# Fitting an antibody to an MmcQ/YjbR family protein

How can an antibody cover a greasy patch that is bordered by charge? This site on an MmcQ/YjbR family DNA-binding protein from Leuconostoc mixes nonpolar helical side chains, which tend to shed water, with acidic groups and exposed backbone, which need polar partners when buried.

Target sequence: MKRFESFGNQLPHAKVYYRIDWETVYFDLDGKMFGLMSPKADNNTLLTLKGDPEANIIMRELYNDVIPGYHTNKKHWNSIRLNTTELSDTEVEKMIKKSYDLVWLNLPQSVKDRLRNGA

Starting antibody Fv: VH: QVQLVQSGPEVKKPGASVKVSCKASGYKKYPRIISWVRQAPGQGLEWLGWIAKLVDVRNYAQKFQGRVTMTTDTSTSTASMELRSLRSDDTAVYYCARLRKYRGEGRGGRNNKILGPWGQGTLVTVSS VL: DIQMTQSPVSLSASVGDRVTITCRASQSIGNNLNWYQQKPGRAPKLLIYYPSSSHTGGPSRFSGRGSETEFSLTISSLQPEDFATYYCQQSYNQLLTFGQGTKLEIK

Residues are numbered sequentially along each chain. All structures and outcomes here come from computation rather than experiment. Each trial modifies the template, meaning the best design so far.

## 1. Heavy-chain Val55Phe and Lys113Arg

Heavy-chain Val55 rests against target Ala55, Ile58 and Met59, while Lys113 grazes target Glu61 and Leu62. Do Val55Phe and Lys113Arg together weaken or strengthen the predicted grip?

They weaken it, and no reliable bound arrangement emerges. Phenylalanine may be too bulky for the valine's place, but neither substitution can be blamed individually.

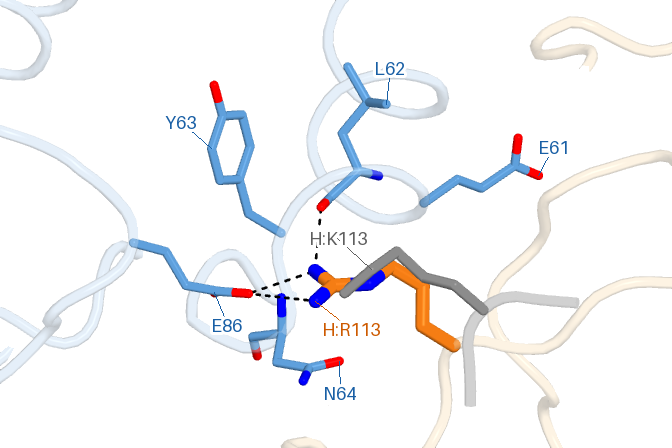
Heavy-chain Lys113Arg, with the old side chain gray, the new one orange, and target Glu61, Leu62, Tyr63, Asn64 and Glu86 blue. Dashes in these pictures mark polar contacts in a single prediction; only those that persist from model to model count as bonds in the text.

## 2. Heavy-chain Arg98Lys and light-chain Gln94Pro

Heavy-chain Arg98 has no lasting target contact. Light-chain Gln94 hydrogen-bonds to the target's Leu62 backbone and Glu86, and leans on its Tyr63. True or false: Arg98Lys with Gln94Pro changes predicted binding very little.

True, and the template stays. Proline gives up the hydrogen bonds but lies against target Tyr63 and Glu86, which may compensate. The lysine stays out of contact.

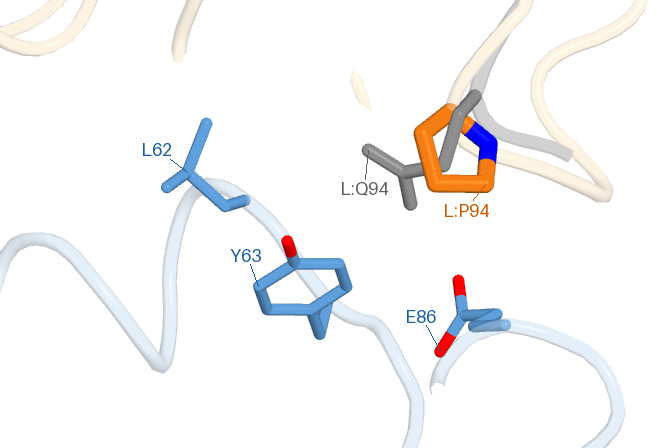
Light-chain Gln94Pro beside target Leu62, Tyr63 and Glu86.

## 3. Heavy-chain Leu54Tyr

Heavy-chain Leu54, in CDR-H2, sits against target Glu54 and Ile58. Will Leu54Tyr let the modelled binder engage more strongly?

No, it is predicted to engage less strongly. The antibody cannot be placed with confidence, so a poor fit for the longer, rigid ring is only a guess.

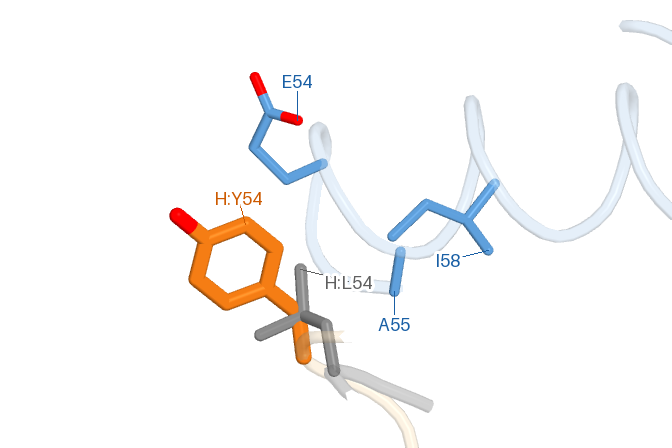
Heavy-chain Leu54Tyr beside target Glu54, Ala55 and Ile58.

## 4. Heavy-chain Lys101Glu

Heavy-chain Lys101, in CDR-H3, hydrogen-bonds to the target's Arg60 backbone and lies along its Glu61. If we introduce Lys101Glu, does predicted binding go down?

Yes, it drops, leaving no dependable pose. Glutamate cannot donate a hydrogen bond to a backbone carbonyl, and its charge probably repels target Glu61.

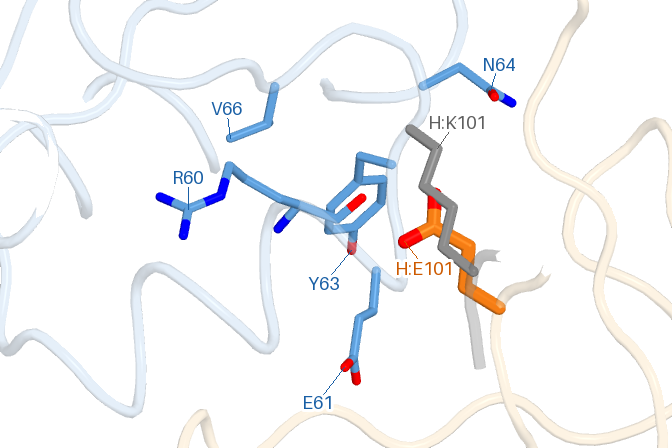
Heavy-chain Lys101Glu with target Arg60, Glu61, Tyr63, Asn64 and Val66.

## 5. Heavy-chain Arg98Lys

Heavy-chain Arg98 lies at the base of CDR-H3, without a persistent target partner. True or false: Arg98Lys alone leaves computed binding much the same.

True, so the template keeps arginine. Lysine also finds no partner, although heavy-chain Lys113 gains a hydrogen bond to the target's Leu62 backbone. This suggests that trial 2 hides no large opposing effects.

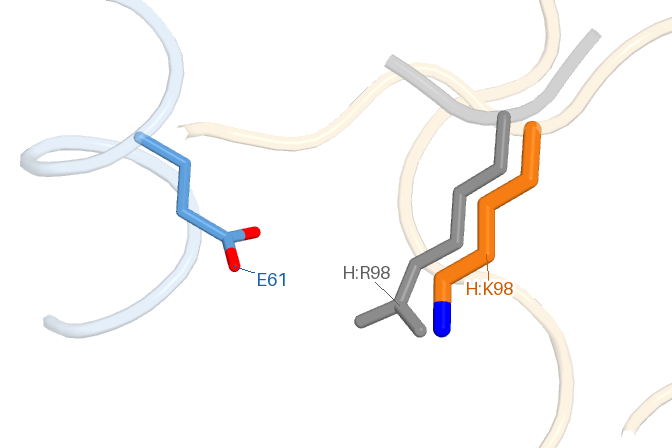
Heavy-chain Arg98Lys with target Glu61.

## 6. Light-chain Ser91Thr and Gln94Arg

In CDR-L3, light-chain Ser91 makes no stable target contact, while Gln94 meets target Leu62, Tyr63 and Glu86. Will Ser91Thr with Gln94Arg let the modelled binder engage more strongly?

Yes, stronger binding is predicted, and both enter the template. Thr91 hydrogen-bonds through its backbone to target Asn64. Arg94 bonds to the target's Glu86 backbone and forms a salt bridge with its Glu91. In the heavy chain, Ile33 gains contact with target Glu61, Ala52 meets target Leu62, and Lys113 bonds to that leucine's backbone. A long, positive side chain plausibly suits this acidic edge, but the credit belongs to the pair.

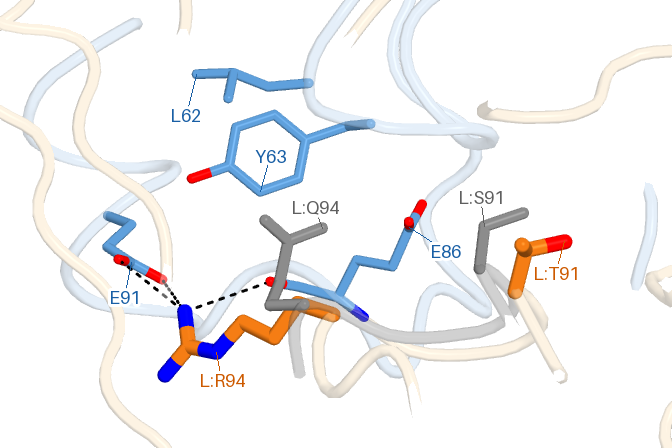
Light-chain Gln94Arg and Ser91Thr with target Leu62, Tyr63, Glu86 and Glu91.

## 7. Light-chain Asn93Ser

Light-chain Asn93 only brushes target Glu86. If we introduce Asn93Ser, does predicted binding go down?

No, it holds steady, and the template is unchanged. Serine loses even that faint contact, which probably contributes little.

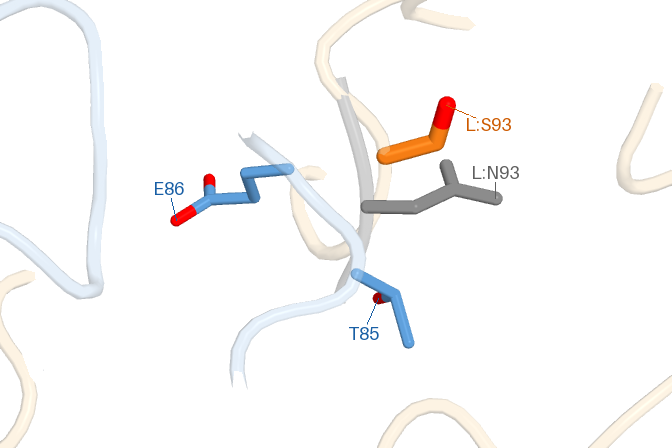
Light-chain Asn93Ser with target Thr85 and Glu86.

## 8. Heavy-chain Leu99Gln

Heavy-chain Leu99, in CDR-H3, just reaches target Leu62. Does Leu99Gln weaken or strengthen the computed grip?

It strengthens it, and joins the template. Glutamine only skims target Glu61 and Leu62, but heavy-chain Lys113 now rests on target Tyr63, and the light-chain Tyr92 backbone hydrogen-bonds to target Asn64. The benefit may be indirect, arising from how the neighbouring loops settle.

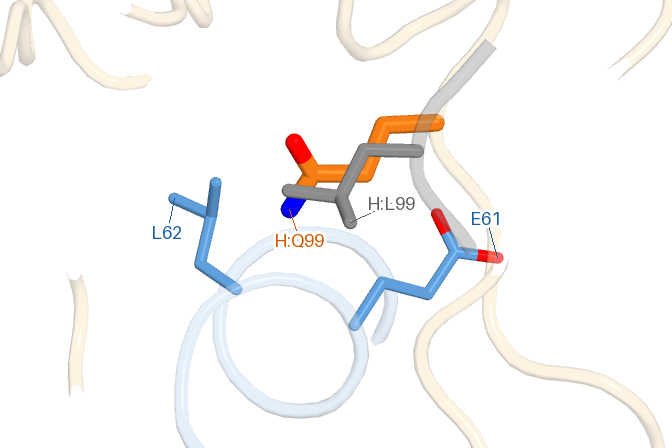
Heavy-chain Leu99Gln beside target Glu61 and Leu62.

## 9. Heavy-chain Leu54Tyr

In the current template, heavy-chain Leu54 still contacts target Glu54 and Ile58. True or false: in this setting, Leu54Tyr changes predicted binding very little.

False; predicted binding deteriorates. Tyrosine keeps those partners and adds target Ala55, but heavy-chain Val55 loses target Met59. The ring may lift its neighbour away from the helix, consistent with the setback in trial 3.

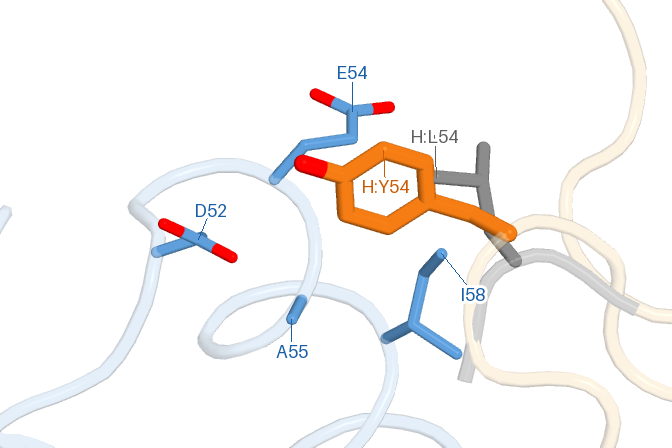
Heavy-chain Leu54Tyr with target Asp52, Glu54, Ala55 and Ile58.

## 10. Heavy-chain Asn111Gly

Heavy-chain Asn111, in CDR-H3, has no regular contact with the target. Will Asn111Gly let the modelled binder engage more strongly?

No, weaker binding is expected. Glycine grazes target Asn64, and contacts shift widely. Heavy-chain Lys101 gains a bond to the target's Val66 backbone, while Lys113 trades its hydrogen bond to target Leu62 for packing there and a backbone bond to target Asn64. Light-chain Tyr92 lets go of that asparagine, and heavy-chain Lys29 loses its salt bridge with target Glu54. Glycine's flexibility may unsettle the loop.

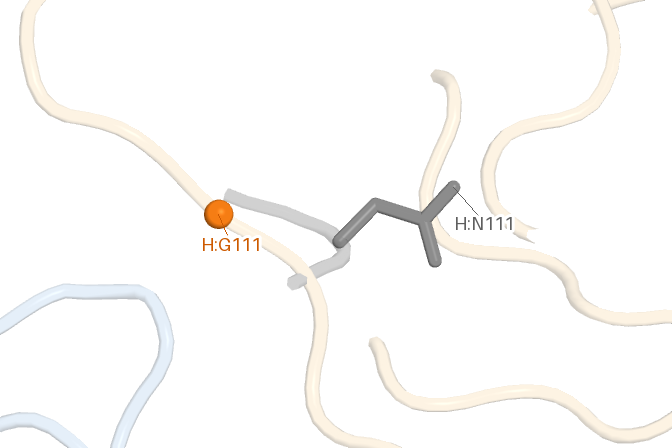
Heavy-chain Asn111Gly, with the old binder laid onto the new pose and no target residue near enough to draw.

## 11. Heavy-chain Pro31Leu

Heavy-chain Pro31, in CDR-H1, makes no sustained target contact. If we introduce Pro31Leu, does predicted binding go down?

No, it goes up, and the template takes the leucine. The contacts do not explain why: leucine has no target partner either, and the salt bridge from heavy-chain Lys29 to target Glu54 disappears. Releasing proline's backbone constraint might help the adjacent heavy-chain Arg32 and Ile33 sit better.

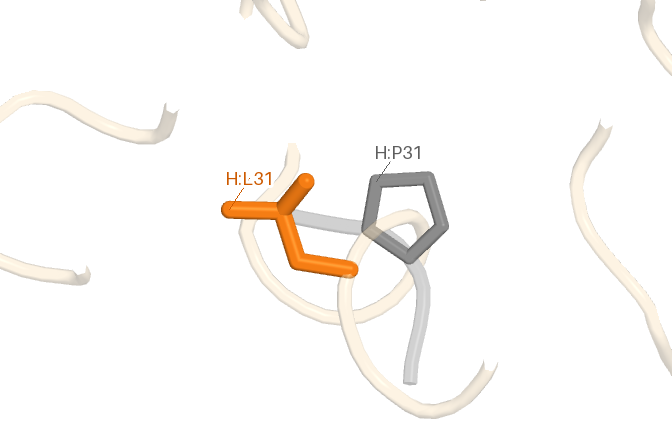
Heavy-chain Pro31Leu, with no target residue close enough to show.

## 12. Heavy-chain Ala52Gly

Heavy-chain Ala52, in CDR-H2, nestles against target Leu62. Does Ala52Gly weaken or strengthen the predicted grip?

It weakens it greatly. Glycine loses the contact, and a new salt bridge between heavy-chain Arg32 and target Glu61 does not make up the difference. Removing the methyl group probably leaves a gap in the nonpolar packing, and may loosen the backbone too.

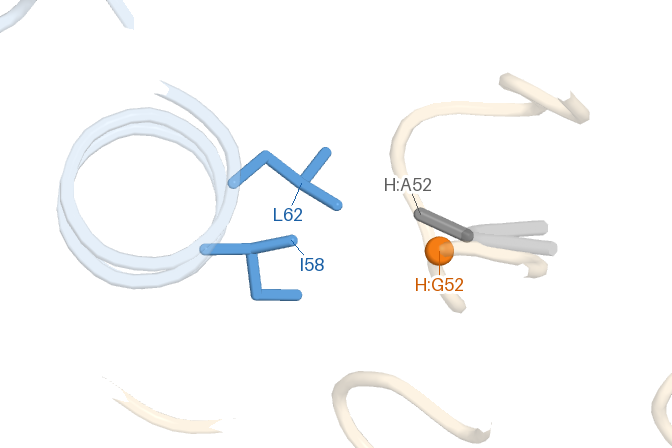
Heavy-chain Ala52Gly beside target Ile58 and Leu62.

## 13. Heavy-chain Gly104Ser

Heavy-chain Gly104, in CDR-H3, stays clear of the target. True or false: Gly104Ser changes computed binding very little.

True, and the template keeps glycine. Serine likewise finds no target partner, so this part of the loop presumably has room for a small polar group.

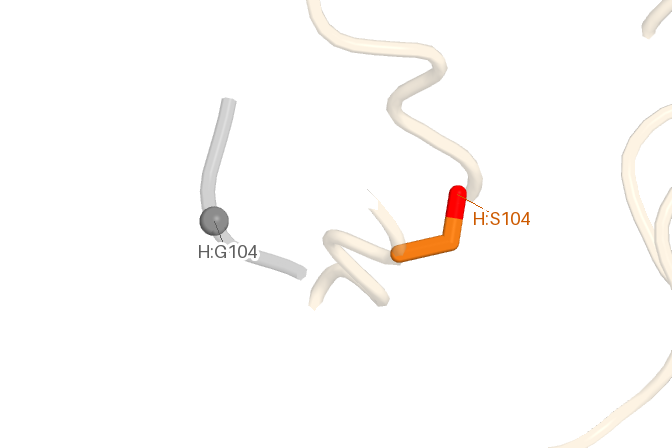
Heavy-chain Gly104Ser, with the old binder overlaid on the new pose and no target residue within drawing range.

## 14. Heavy-chain Arg100Tyr and Gly109Asp

In CDR-H3, heavy-chain Arg100 lightly touches target Glu61, and Gly109 has no consistent contact. Will Arg100Tyr with Gly109Asp let the modelled binder engage more strongly?

No, predicted binding is about as strong, and neither is kept. Tyrosine also just brushes target Glu61, while aspartate remains unengaged. The loop's net charge seems to matter less than where each charge sits, although the two effects could cancel.

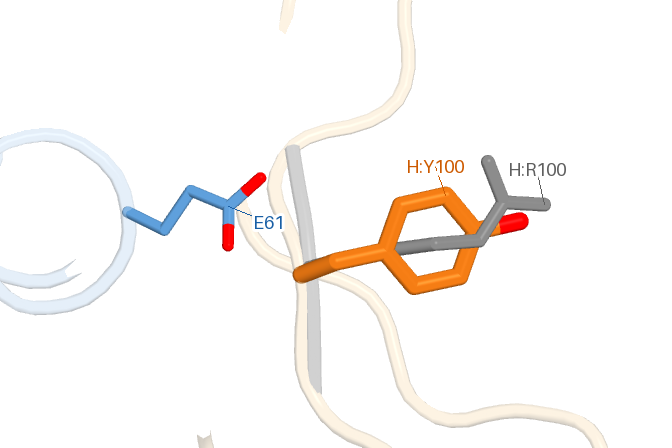
Heavy-chain Arg100Tyr with target Glu61.

## 15. Heavy-chain Ile33Val and Arg100Lys

Heavy-chain Ile33, in CDR-H1, spans target Ile58, Glu61 and Leu62, while Arg100 skims that same glutamate. If we introduce Ile33Val and Arg100Lys, does predicted binding go down?

Yes, it drops. Valine retains only target Leu62, and lysine keeps the glancing contact. Heavy-chain Arg32 and Arg98 gain salt bridges with target Glu61, while Lys101 leaves that residue and bonds to the target's Val66 backbone. Light-chain Tyr92 loses its bond to target Asn64. Valine's shorter reach is a plausible cause, but the pairing leaves this unproven.

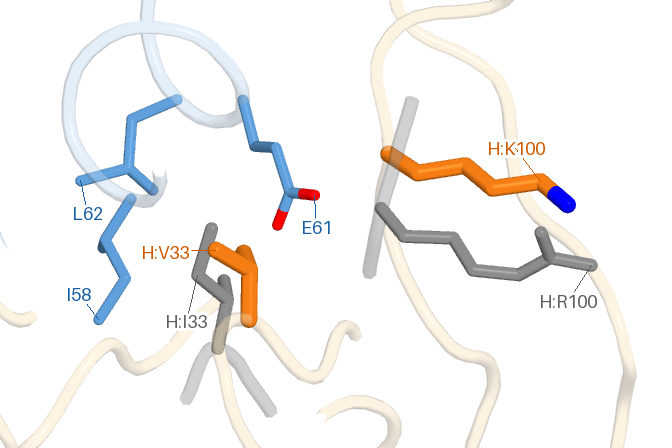
Heavy-chain Ile33Val and Arg100Lys with target Ile58, Glu61 and Leu62.

## 16. Heavy-chain Gly109Tyr

Heavy-chain Gly109 has no side chain and no settled target contact. Does Gly109Tyr weaken or strengthen the computed grip?

Neither; the computed grip is essentially unchanged, and the template stands. Tyrosine reaches target Ile67 and Pro68, but the cost of ordering a flexible loop may offset this peripheral packing. Aspartate's tolerance in trial 14 also suggests a permissive position.

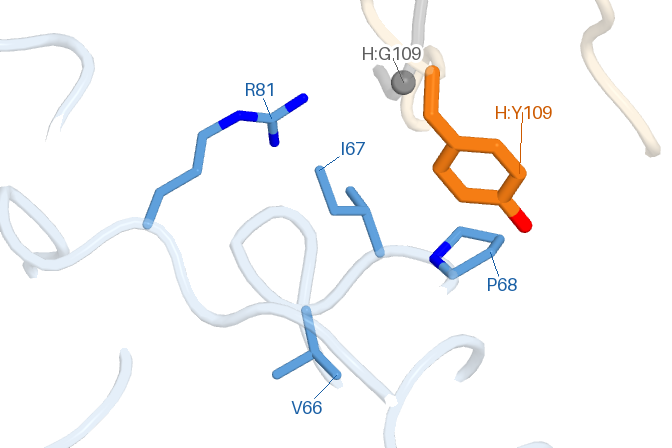
Heavy-chain Gly109Tyr with target Val66, Ile67, Pro68 and Arg81.

## What this target wants

The best design carries light-chain Ser91Thr and Gln94Arg with heavy-chain Leu99Gln and Pro31Leu. It is predicted to bind far better than the starting antibody, although confidence in its interface is moderate.

Final sequence: VH: QVQLVQSGPEVKKPGASVKVSCKASGYKKYLRIISWVRQAPGQGLEWLGWIAKLVDVRNYAQKFQGRVTMTTDTSTSTASMELRSLRSDDTAVYYCARQRKYRGEGRGGRNNKILGPWGQGTLVTVSS VL: DIQMTQSPVSLSASVGDRVTITCRASQSIGNNLNWYQQKPGRAPKLLIYYPSSSHTGGPSRFSGRGSETEFSLTISSLQPEDFATYYCQQTYNRLLTFGQGTKLEIK

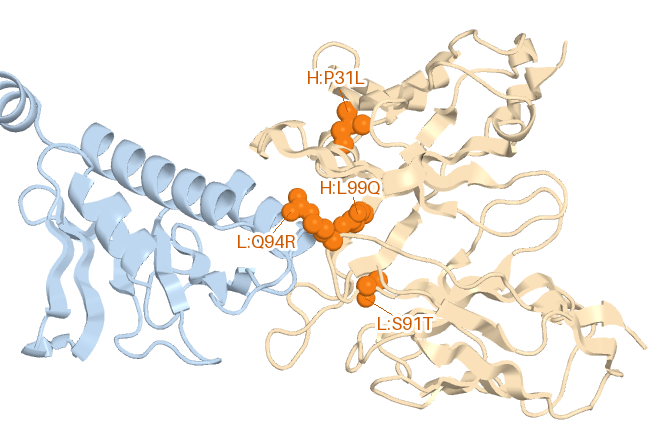
The final complex, with the target pale blue, the binder pale orange and side chains that differ from the start as orange spheres.

The predictions favor a close nonpolar fit around target Ile58 and Leu62, supplied by heavy-chain Ile33, Trp50, Ala52, Leu54 and Val55. Size matters in both directions: alanine is preferred to glycine at heavy-chain position 52, and leucine to tyrosine at 54.

Around this core, they favor positive side chains facing acids: heavy-chain Arg32 at target Glu54, heavy-chain Lys113 at target Glu86, and light-chain Arg94 at target Glu91. Hydrogen bonds complete the rim. Heavy-chain Lys101 and Lys113 reach the target backbone at Arg60 and Leu62, and the backbones of light-chain Thr91 and Tyr92 hold target Asn64. Heavy-chain Leu31, Gln99 and Asn111 are preferred despite little direct contact, perhaps because they shape the loops.

The predictions argue against an acid at heavy-chain position 101, glycine at 52 or 111, and tyrosine at 54. Less certainly, since each comes with a second substitution, they discourage enlarging heavy-chain Val55 or shortening Ile33. Extra salt bridges appear to be a poor exchange for packing lost at the core.